# Reading a minibinder interface on a DUF4325 protein

How does a small protein grip a surface that is partly greasy and partly polar? This site on a DUF4325 domain-containing protein from Bacteria candidate phyla mixes leucine, isoleucine and proline with hydroxyl groups and charged side chains. A binder must cover the nonpolar parts while compensating any polar groups it takes out of water.

Target sequence: MTIYIVKFGSVLTSRQAGKEAYAAFLPTMKTAAPDEEVLVDFDGISSFSPSWGDEFLTPLQNMFGDRLTLKNVSNPSVALTIATLGRINGIEFKTS

Starting minibinder, 87 residues: MSRKAKKLVKKLGRKFLKAFRKTFGVKSDEKAERLAGKAFEKYLALLFDEEDLEKAAEVFPDDEELEDEVVKSLIHQFEVDDKGLLN

Predicted complex (target, then binder):
């Protein structure tokens, strides 16, 4: 399963928007097979904040654990958000 | 906001101003400093709400690399959105 996060917009900075995105995506997540790999692709993102990520990536990591991989994370705000959430929540996001 | 969070914000602000001057080639003048200050407040608030700043203040104090990444991200956002204000 690949999540193209740009489907939620290219500027992802509102905590409330992140919460709504997770809720809207939750039915799709439930269709994943028990051992299915989940990939989040950041291609097309201009801005990505820790607030938005905490409402989307944090619960996603809690659900999938080692099956979750983050791709195309070179944008400075994406890299910062991944590092920040990792430090705040004690998570080591897998990246490719 | 806690004393630790205020201290972090102050440190980030000093780092941002230094990087702002270096990146955009501006001298220390009153207009440039006001723009940098406004940009810092605006873009920091977009990246971190108060809850995030409180959490960050507990884990950032000895992580210069992460602080520098914050500053780099704020500089990038100014370059994308507001660089024309320097003209």
């Amino acid at each position: 399963m690949t999540i193209y996060i740009v489907k939620f917009g290219s500027v992802l900075t509102s905590r409330q928007a992140g919460k709504e995105a997770y809720a809207a995506f939750l039915p799709t997540m439930k269709t994943a097979a028990p051992d299915e790999e989940v990939l989040v692709d950041f291609d097309g993102i201009s801005s990505f904040s820790p607030s938005w990520g905490d409402e989307f990536l944090t619960p996603l990591q809690n659900m999938f654990g080692d099956r979750l991989t983050l791709k195309n994370v070179s944008n400075p705000s994406v890299a910062l958000t991944i590092a920040t959430l990792g430090r705040i929540n004690g998570i080591e996001f897998k990246t490719s | 906001m806690s004393r630790k969070a205020k201290k972090l914000v102050k440190k980030l602000g000093r780092k941002f101003l230094k990087a702002f001057r270096k990146t955009f080639g501006v001298k220390s003048d009153e207009k440039a400093e006001r723009l940098a200050g406004k940009a810092f407040e605006k873009y920091l608030a977009l990246l971190f709400d108060e809850e995030d700043l409180e959490k960050a203040a507990e884990v950032f104090p000895d992580d210069e690399e992460l602080e520098d990444e914050v500053v780099k991200s704020l500089i990038h956002q100014f370059e994308v959105d507001d660089k024309g204000l320097l003209n």

Each step makes one replacement in the current lead, the best design so far. All structures and changes in binding come from computation, not from experiment.

## Step 1: p.Asp49Glu

Asp49, in a binder loop, forms a salt bridge with target Arg15. What does a longer acid do?

Result: The modelled interface holds steady, and Asp49 stays. Glu49 keeps the bridge, hydrogen-bonds to the Arg15 backbone and rests against target Arg15 and Ser51. The shared charge may matter more than reach.

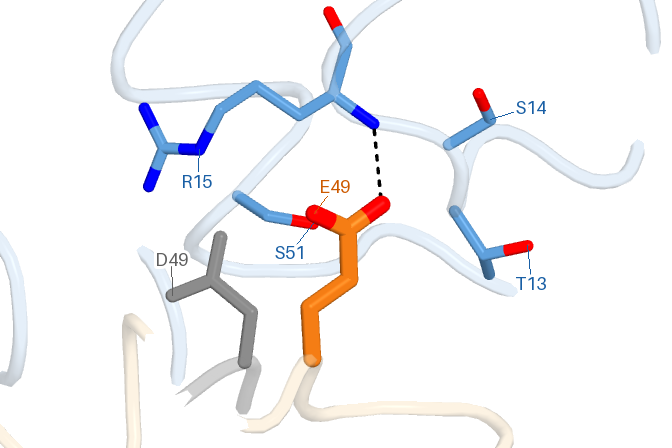
p.Asp49Glu, with the old side chain gray, the new one orange, and target residues including Arg15 and Ser51 blue. In every panel, a dashed line is a polar contact in that particular model; the text counts only contacts that most of the models share.

## Step 2: p.Ala56Phe

Ala56, in binder helix 3, only grazes target Ile88. How does an aromatic ring fare here?

Result: The modelled interface is about the same, so alanine remains. Phe56 merely brushes target Thr84, suggesting that its bulk finds little to cover.

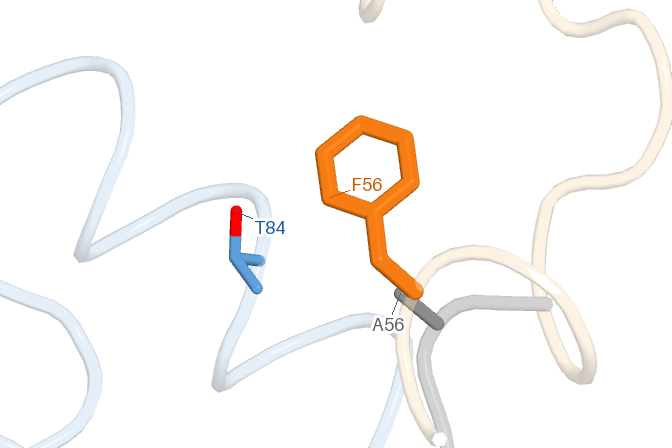
p.Ala56Phe beside target Thr84.

## Step 3: p.Leu66Tyr

Leu66, in binder helix 4, lies against target Ala83 and Arg87. What happens with tyrosine?

Result: The modelled interface improves greatly, and this variant becomes the current lead. Tyr66 contacts target Leu80 and Thr84 and hydrogen-bonds to the latter. A ring tipped with a hydroxyl probably suits this mix of nonpolar and polar neighbours.

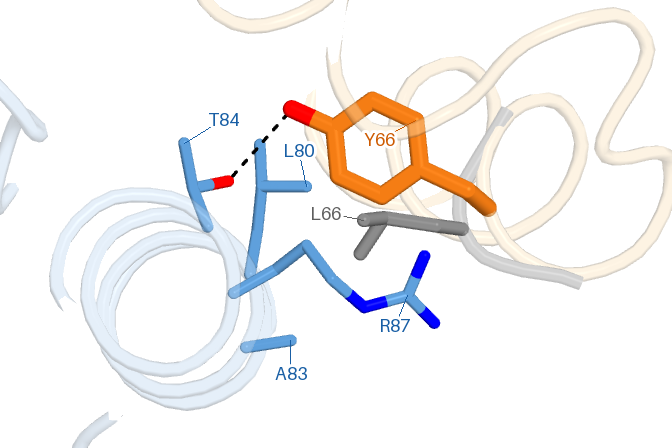
p.Leu66Tyr with target Leu80, Ala83, Thr84 and Arg87.

## Step 4: p.Ala56Leu

With Tyr66 in place, binder Ala56 still just skims target Ile88. What does leucine change?

Result: The modelled interface deteriorates, and Ala56 is kept. Leu56 reaches target Thr84 and Ile88, but hydrogen bonds from binder Asp52 to target Ser51 and from binder Val59 to target Arg87 disappear. Fitting leucine in may displace its neighbours.

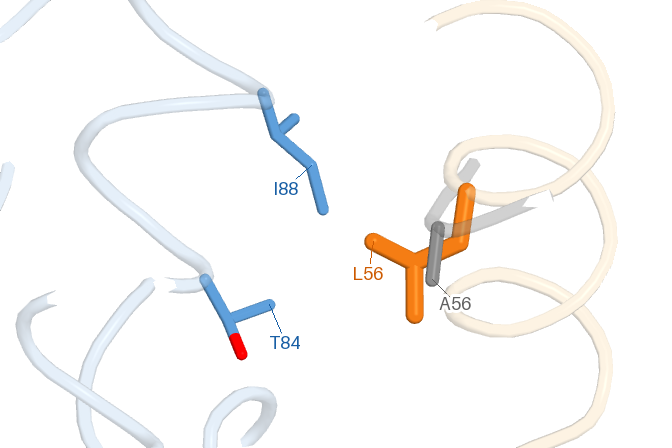
p.Ala56Leu near target Thr84 and Ile88.

## Step 5: p.Leu47His

Leu47, in binder helix 2, rests on target Ser49. How does a polar ring compare?

Result: The modelled interface deteriorates, so leucine stays. His47 still meets Ser49, but binder Phe48 loses target Leu80, binder Ser73 loses target Pro76, and binder Gln77 loses its hydrogen bond to the target Ser46 backbone. Histidine may unsettle the surrounding fit.

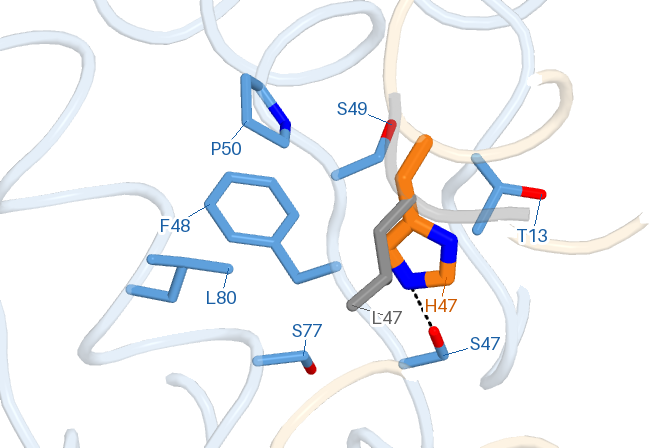
p.Leu47His among target residues including Ser49, Pro50 and Leu80.

## Step 6: p.Asp52Glu

Asp52, in binder helix 3, forms a salt bridge with target Arg15, touches Pro50 and Ser51, and hydrogen-bonds to the Ser51 backbone. Does an extra methylene matter?

Result: There is little change in the modelled interface, and Asp52 remains. Glu52 makes the same contacts, so either acid appears able to serve Arg15.

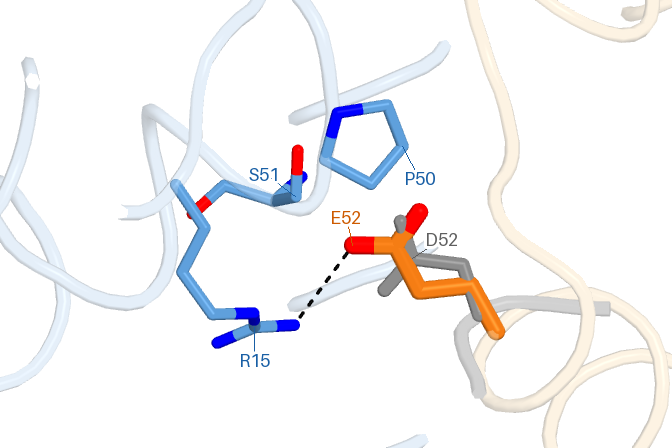
p.Asp52Glu with target Arg15, Pro50 and Ser51.

## Step 7: p.Leu46Val

Leu46, in binder helix 2, leans on target Thr13. What follows from shortening it to valine?

Result: The modelled interface stays roughly level, and the current lead keeps leucine. Val46 still reaches Thr13, which seems sufficient even though some contacts elsewhere lapse.

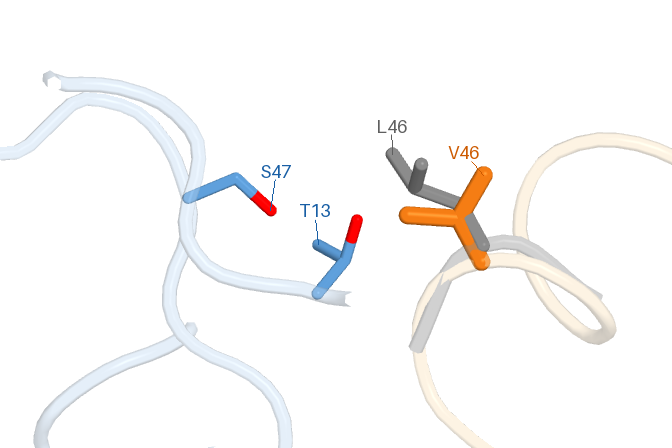
p.Leu46Val near target Thr13 and Ser47.

## Step 8: p.Ser73Ala

Ser73, in binder helix 4, sits against target Pro76 and Leu80 and hydrogen-bonds to the backbone of target Ser77. What happens without its hydroxyl?

Result: The modelled interface improves markedly, and Ala73 joins the current lead. It gives up the hydrogen bond but keeps Pro76 and Leu80, while binder Glu69 gains packing and a hydrogen bond with Leu80. Alanine favors helices and is easier to bury than serine, which may allow a closer fit.

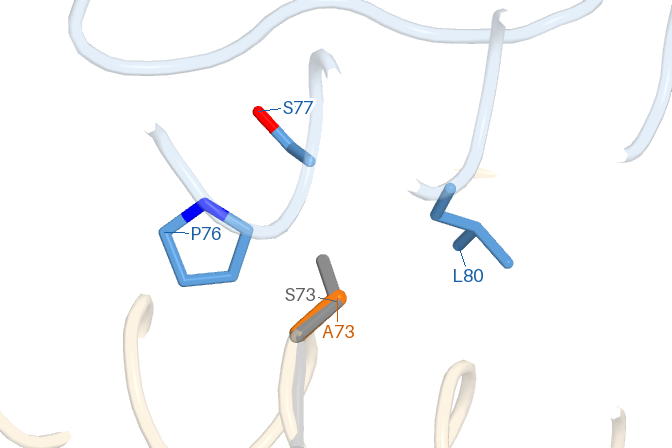
p.Ser73Ala with target Pro76, Ser77 and Leu80.

## Step 9: p.Lys55Leu

Lys55, in binder helix 3, lies against target Ile88. How does a purely nonpolar side chain fare?

Result: The modelled interface deteriorates, and lysine is retained. Leu55 also touches Ile88, while binder Asp52 loses its hydrogen bond to the target Ser51 backbone. That loss may contribute, but the direct contacts offer no explanation.

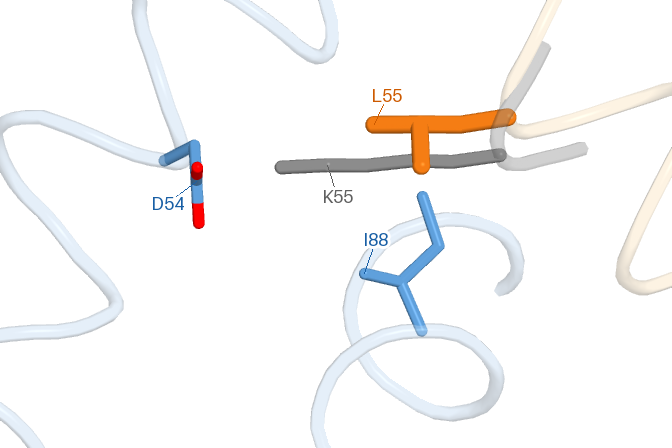
p.Lys55Leu with target Asp54 and Ile88.

## Step 10: p.Lys72Asn

Lys72, in binder helix 4, makes glancing contact with target Pro76. What does a shorter, neutral residue do?

Result: The modelled interface is essentially unchanged, so Lys72 stays. Asn72 likewise only skims Pro76, as might be expected of a peripheral position.

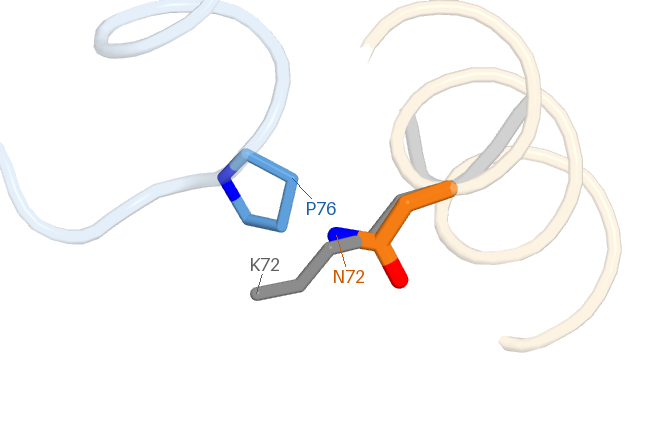
p.Lys72Asn beside target Pro76.

## Step 11: p.Leu47Ile

Binder Leu47 now contacts target Ser49 and Ser77. Does moving its branch point make a difference?

Result: The modelled interface holds about even, and leucine remains. Ile47 lightly brushes target Phe48, Ser49, Pro50, Ser77 and Leu80. Taken with histidine, this suggests that aliphatic character matters more than exact shape.

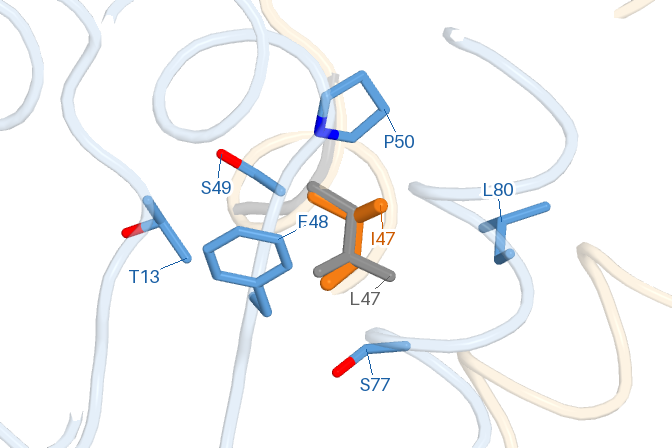
p.Leu47Ile among target residues including Ser49, Ser77 and Leu80.

## Step 12: p.Phe60Asp

Phe60, in a binder loop, covers target Thr84 and Arg87. What happens with an acid next to that arginine?

Result: The modelled interface deteriorates, and Phe60 is kept. Asp60 hydrogen-bonds to Arg87 through its backbone but forms no salt bridge. Binder Asp63 does gain one with Arg87, apparently too little to offset losing the ring's packing.

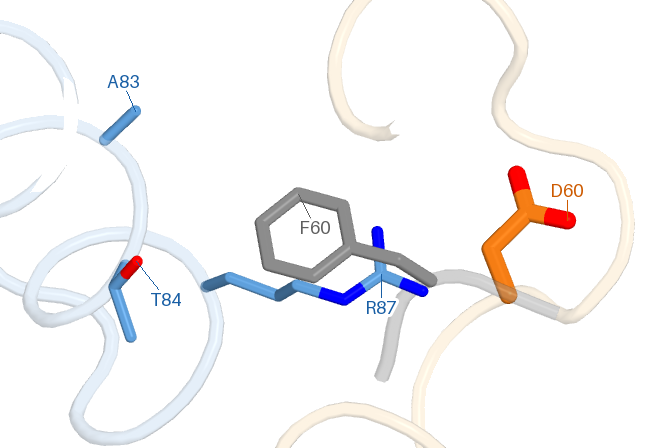
p.Phe60Asp with target Ala83, Thr84 and Arg87.

## Step 13: p.Leu46Pro

Binder Leu46 meets target Thr13 from helix 2. How does proline behave in its place?

Result: The modelled interface deteriorates, leaving the current lead as it is. Pro46 retains Thr13, but binder Glu69 and Ala73 lose contacts with target Leu80, and binder Gln77 loses its hydrogen bond to target Ser47. Since valine is tolerated, proline's backbone constraints are a likelier cause than its size.

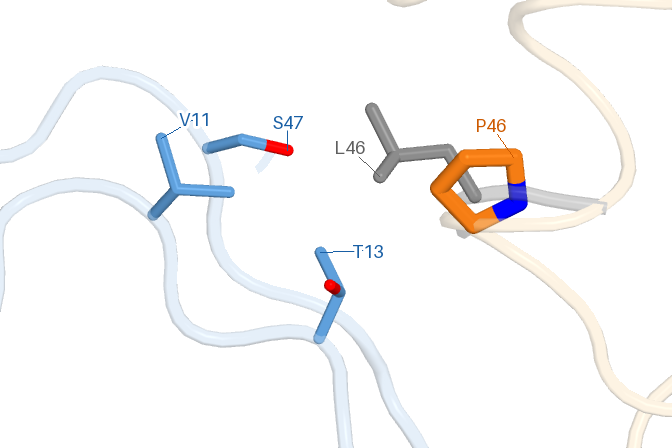
p.Leu46Pro near target Val11, Thr13 and Ser47.

## Step 14: p.Tyr66Thr

Binder Tyr66 spans target Leu80 and Thr84 and hydrogen-bonds to Thr84. How does a smaller hydroxyl-bearing residue compare?

Result: The modelled interface deteriorates sharply, so tyrosine stays. Thr66 only grazes target Arg87, and binder Glu69 lets go of Leu80. A hydroxyl seems of little use here without the ring's reach and surface.

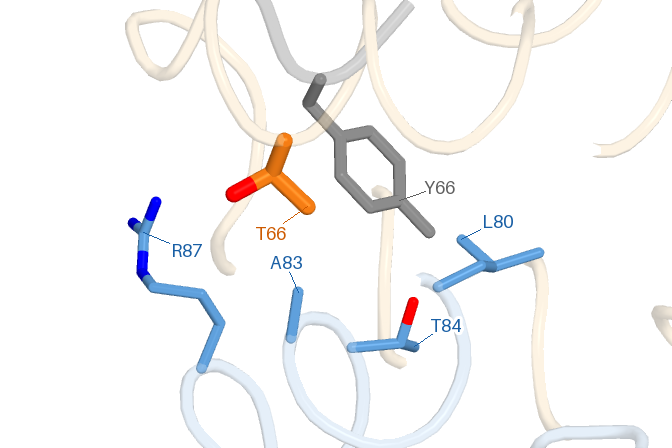
p.Tyr66Thr with target Leu80, Ala83, Thr84 and Arg87.

## Step 15: p.Asp81His

Asp81, in binder helix 4, has no lasting contact with the target. What does histidine do there?

Result: The modelled interface improves, and His81 enters the current lead. It hydrogen-bonds to target Ser47, probably adding an attachment to the loop that binder Gln77 already holds.

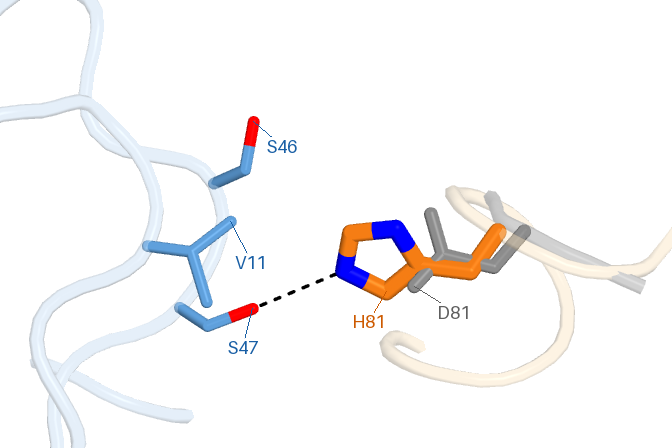
p.Asp81His near target Val11, Ser46 and Ser47.

## Step 16: p.Ala73Val

Binder Ala73 nestles against target Pro76 and Leu80. What comes of a larger nonpolar side chain?

Result: The modelled interface deteriorates, and alanine is retained. Val73 touches both residues and adds target Ser77, but binder Leu47, Glu69 and Lys72 lose their packing with Ser77, Leu80 and Pro76, respectively. Valine may prop the surfaces apart.

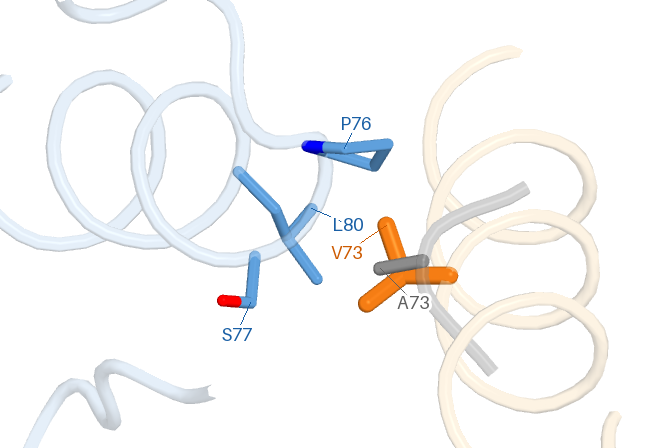
p.Ala73Val with target Pro76, Ser77 and Leu80.

## The design with p.Leu66Tyr, p.Ser73Ala and p.Asp81His

The best variant in the series carries these three replacements, and its modelled interface is far better than that of the starting design.

Final sequence: MSRKAKKLVKKLGRKFLKAFRKTFGVKSDEKAERLAGKAFEKYLALLFDEEDLEKAAEVFPDDEEYEDEVVKALIHQFEVHDKGLLN

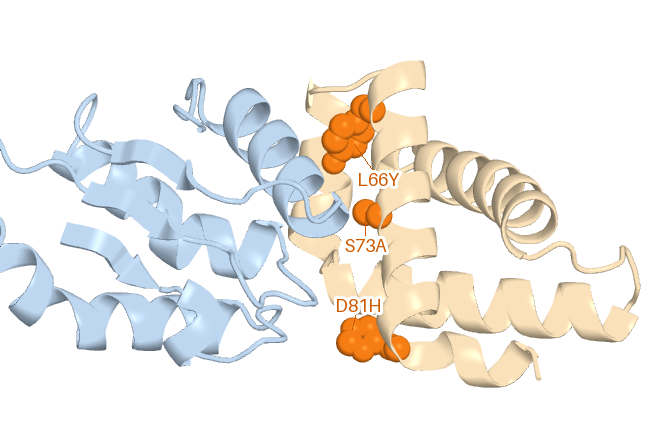
The final complex, with the target pale blue, the binder pale orange, and binder Tyr66, Ala73 and His81 as orange spheres.

## What this target wants from a binder

The predictions favor close coverage of the target's helical surface from Pro76 to Ile88. Binder position 66 does best with tyrosine, which reaches target Leu80 and hydrogen-bonds to Thr84. Position 73 prefers small, nonpolar alanine to either serine or valine. Binder Phe60 supplies a ring against target Thr84 and Arg87.

Around this patch, the models pair target Arg15 with acids at binder positions 49 and 52, where either length serves. They favor hydrogen-bonding partners for target Ser47, here binder Gln77 and His81, and accept modest variation among aliphatic side chains at binder positions 46 and 47.

In the binder, the predictions argue against proline at 46, histidine at 47, leucine at 55 or 56, and trading the rings at 60 and 66 for short polar residues. Extra bulk also calls for care: leucine at 56 and valine at 73 each touch more of the target, yet their neighbours lose contacts and the modelled interface deteriorates.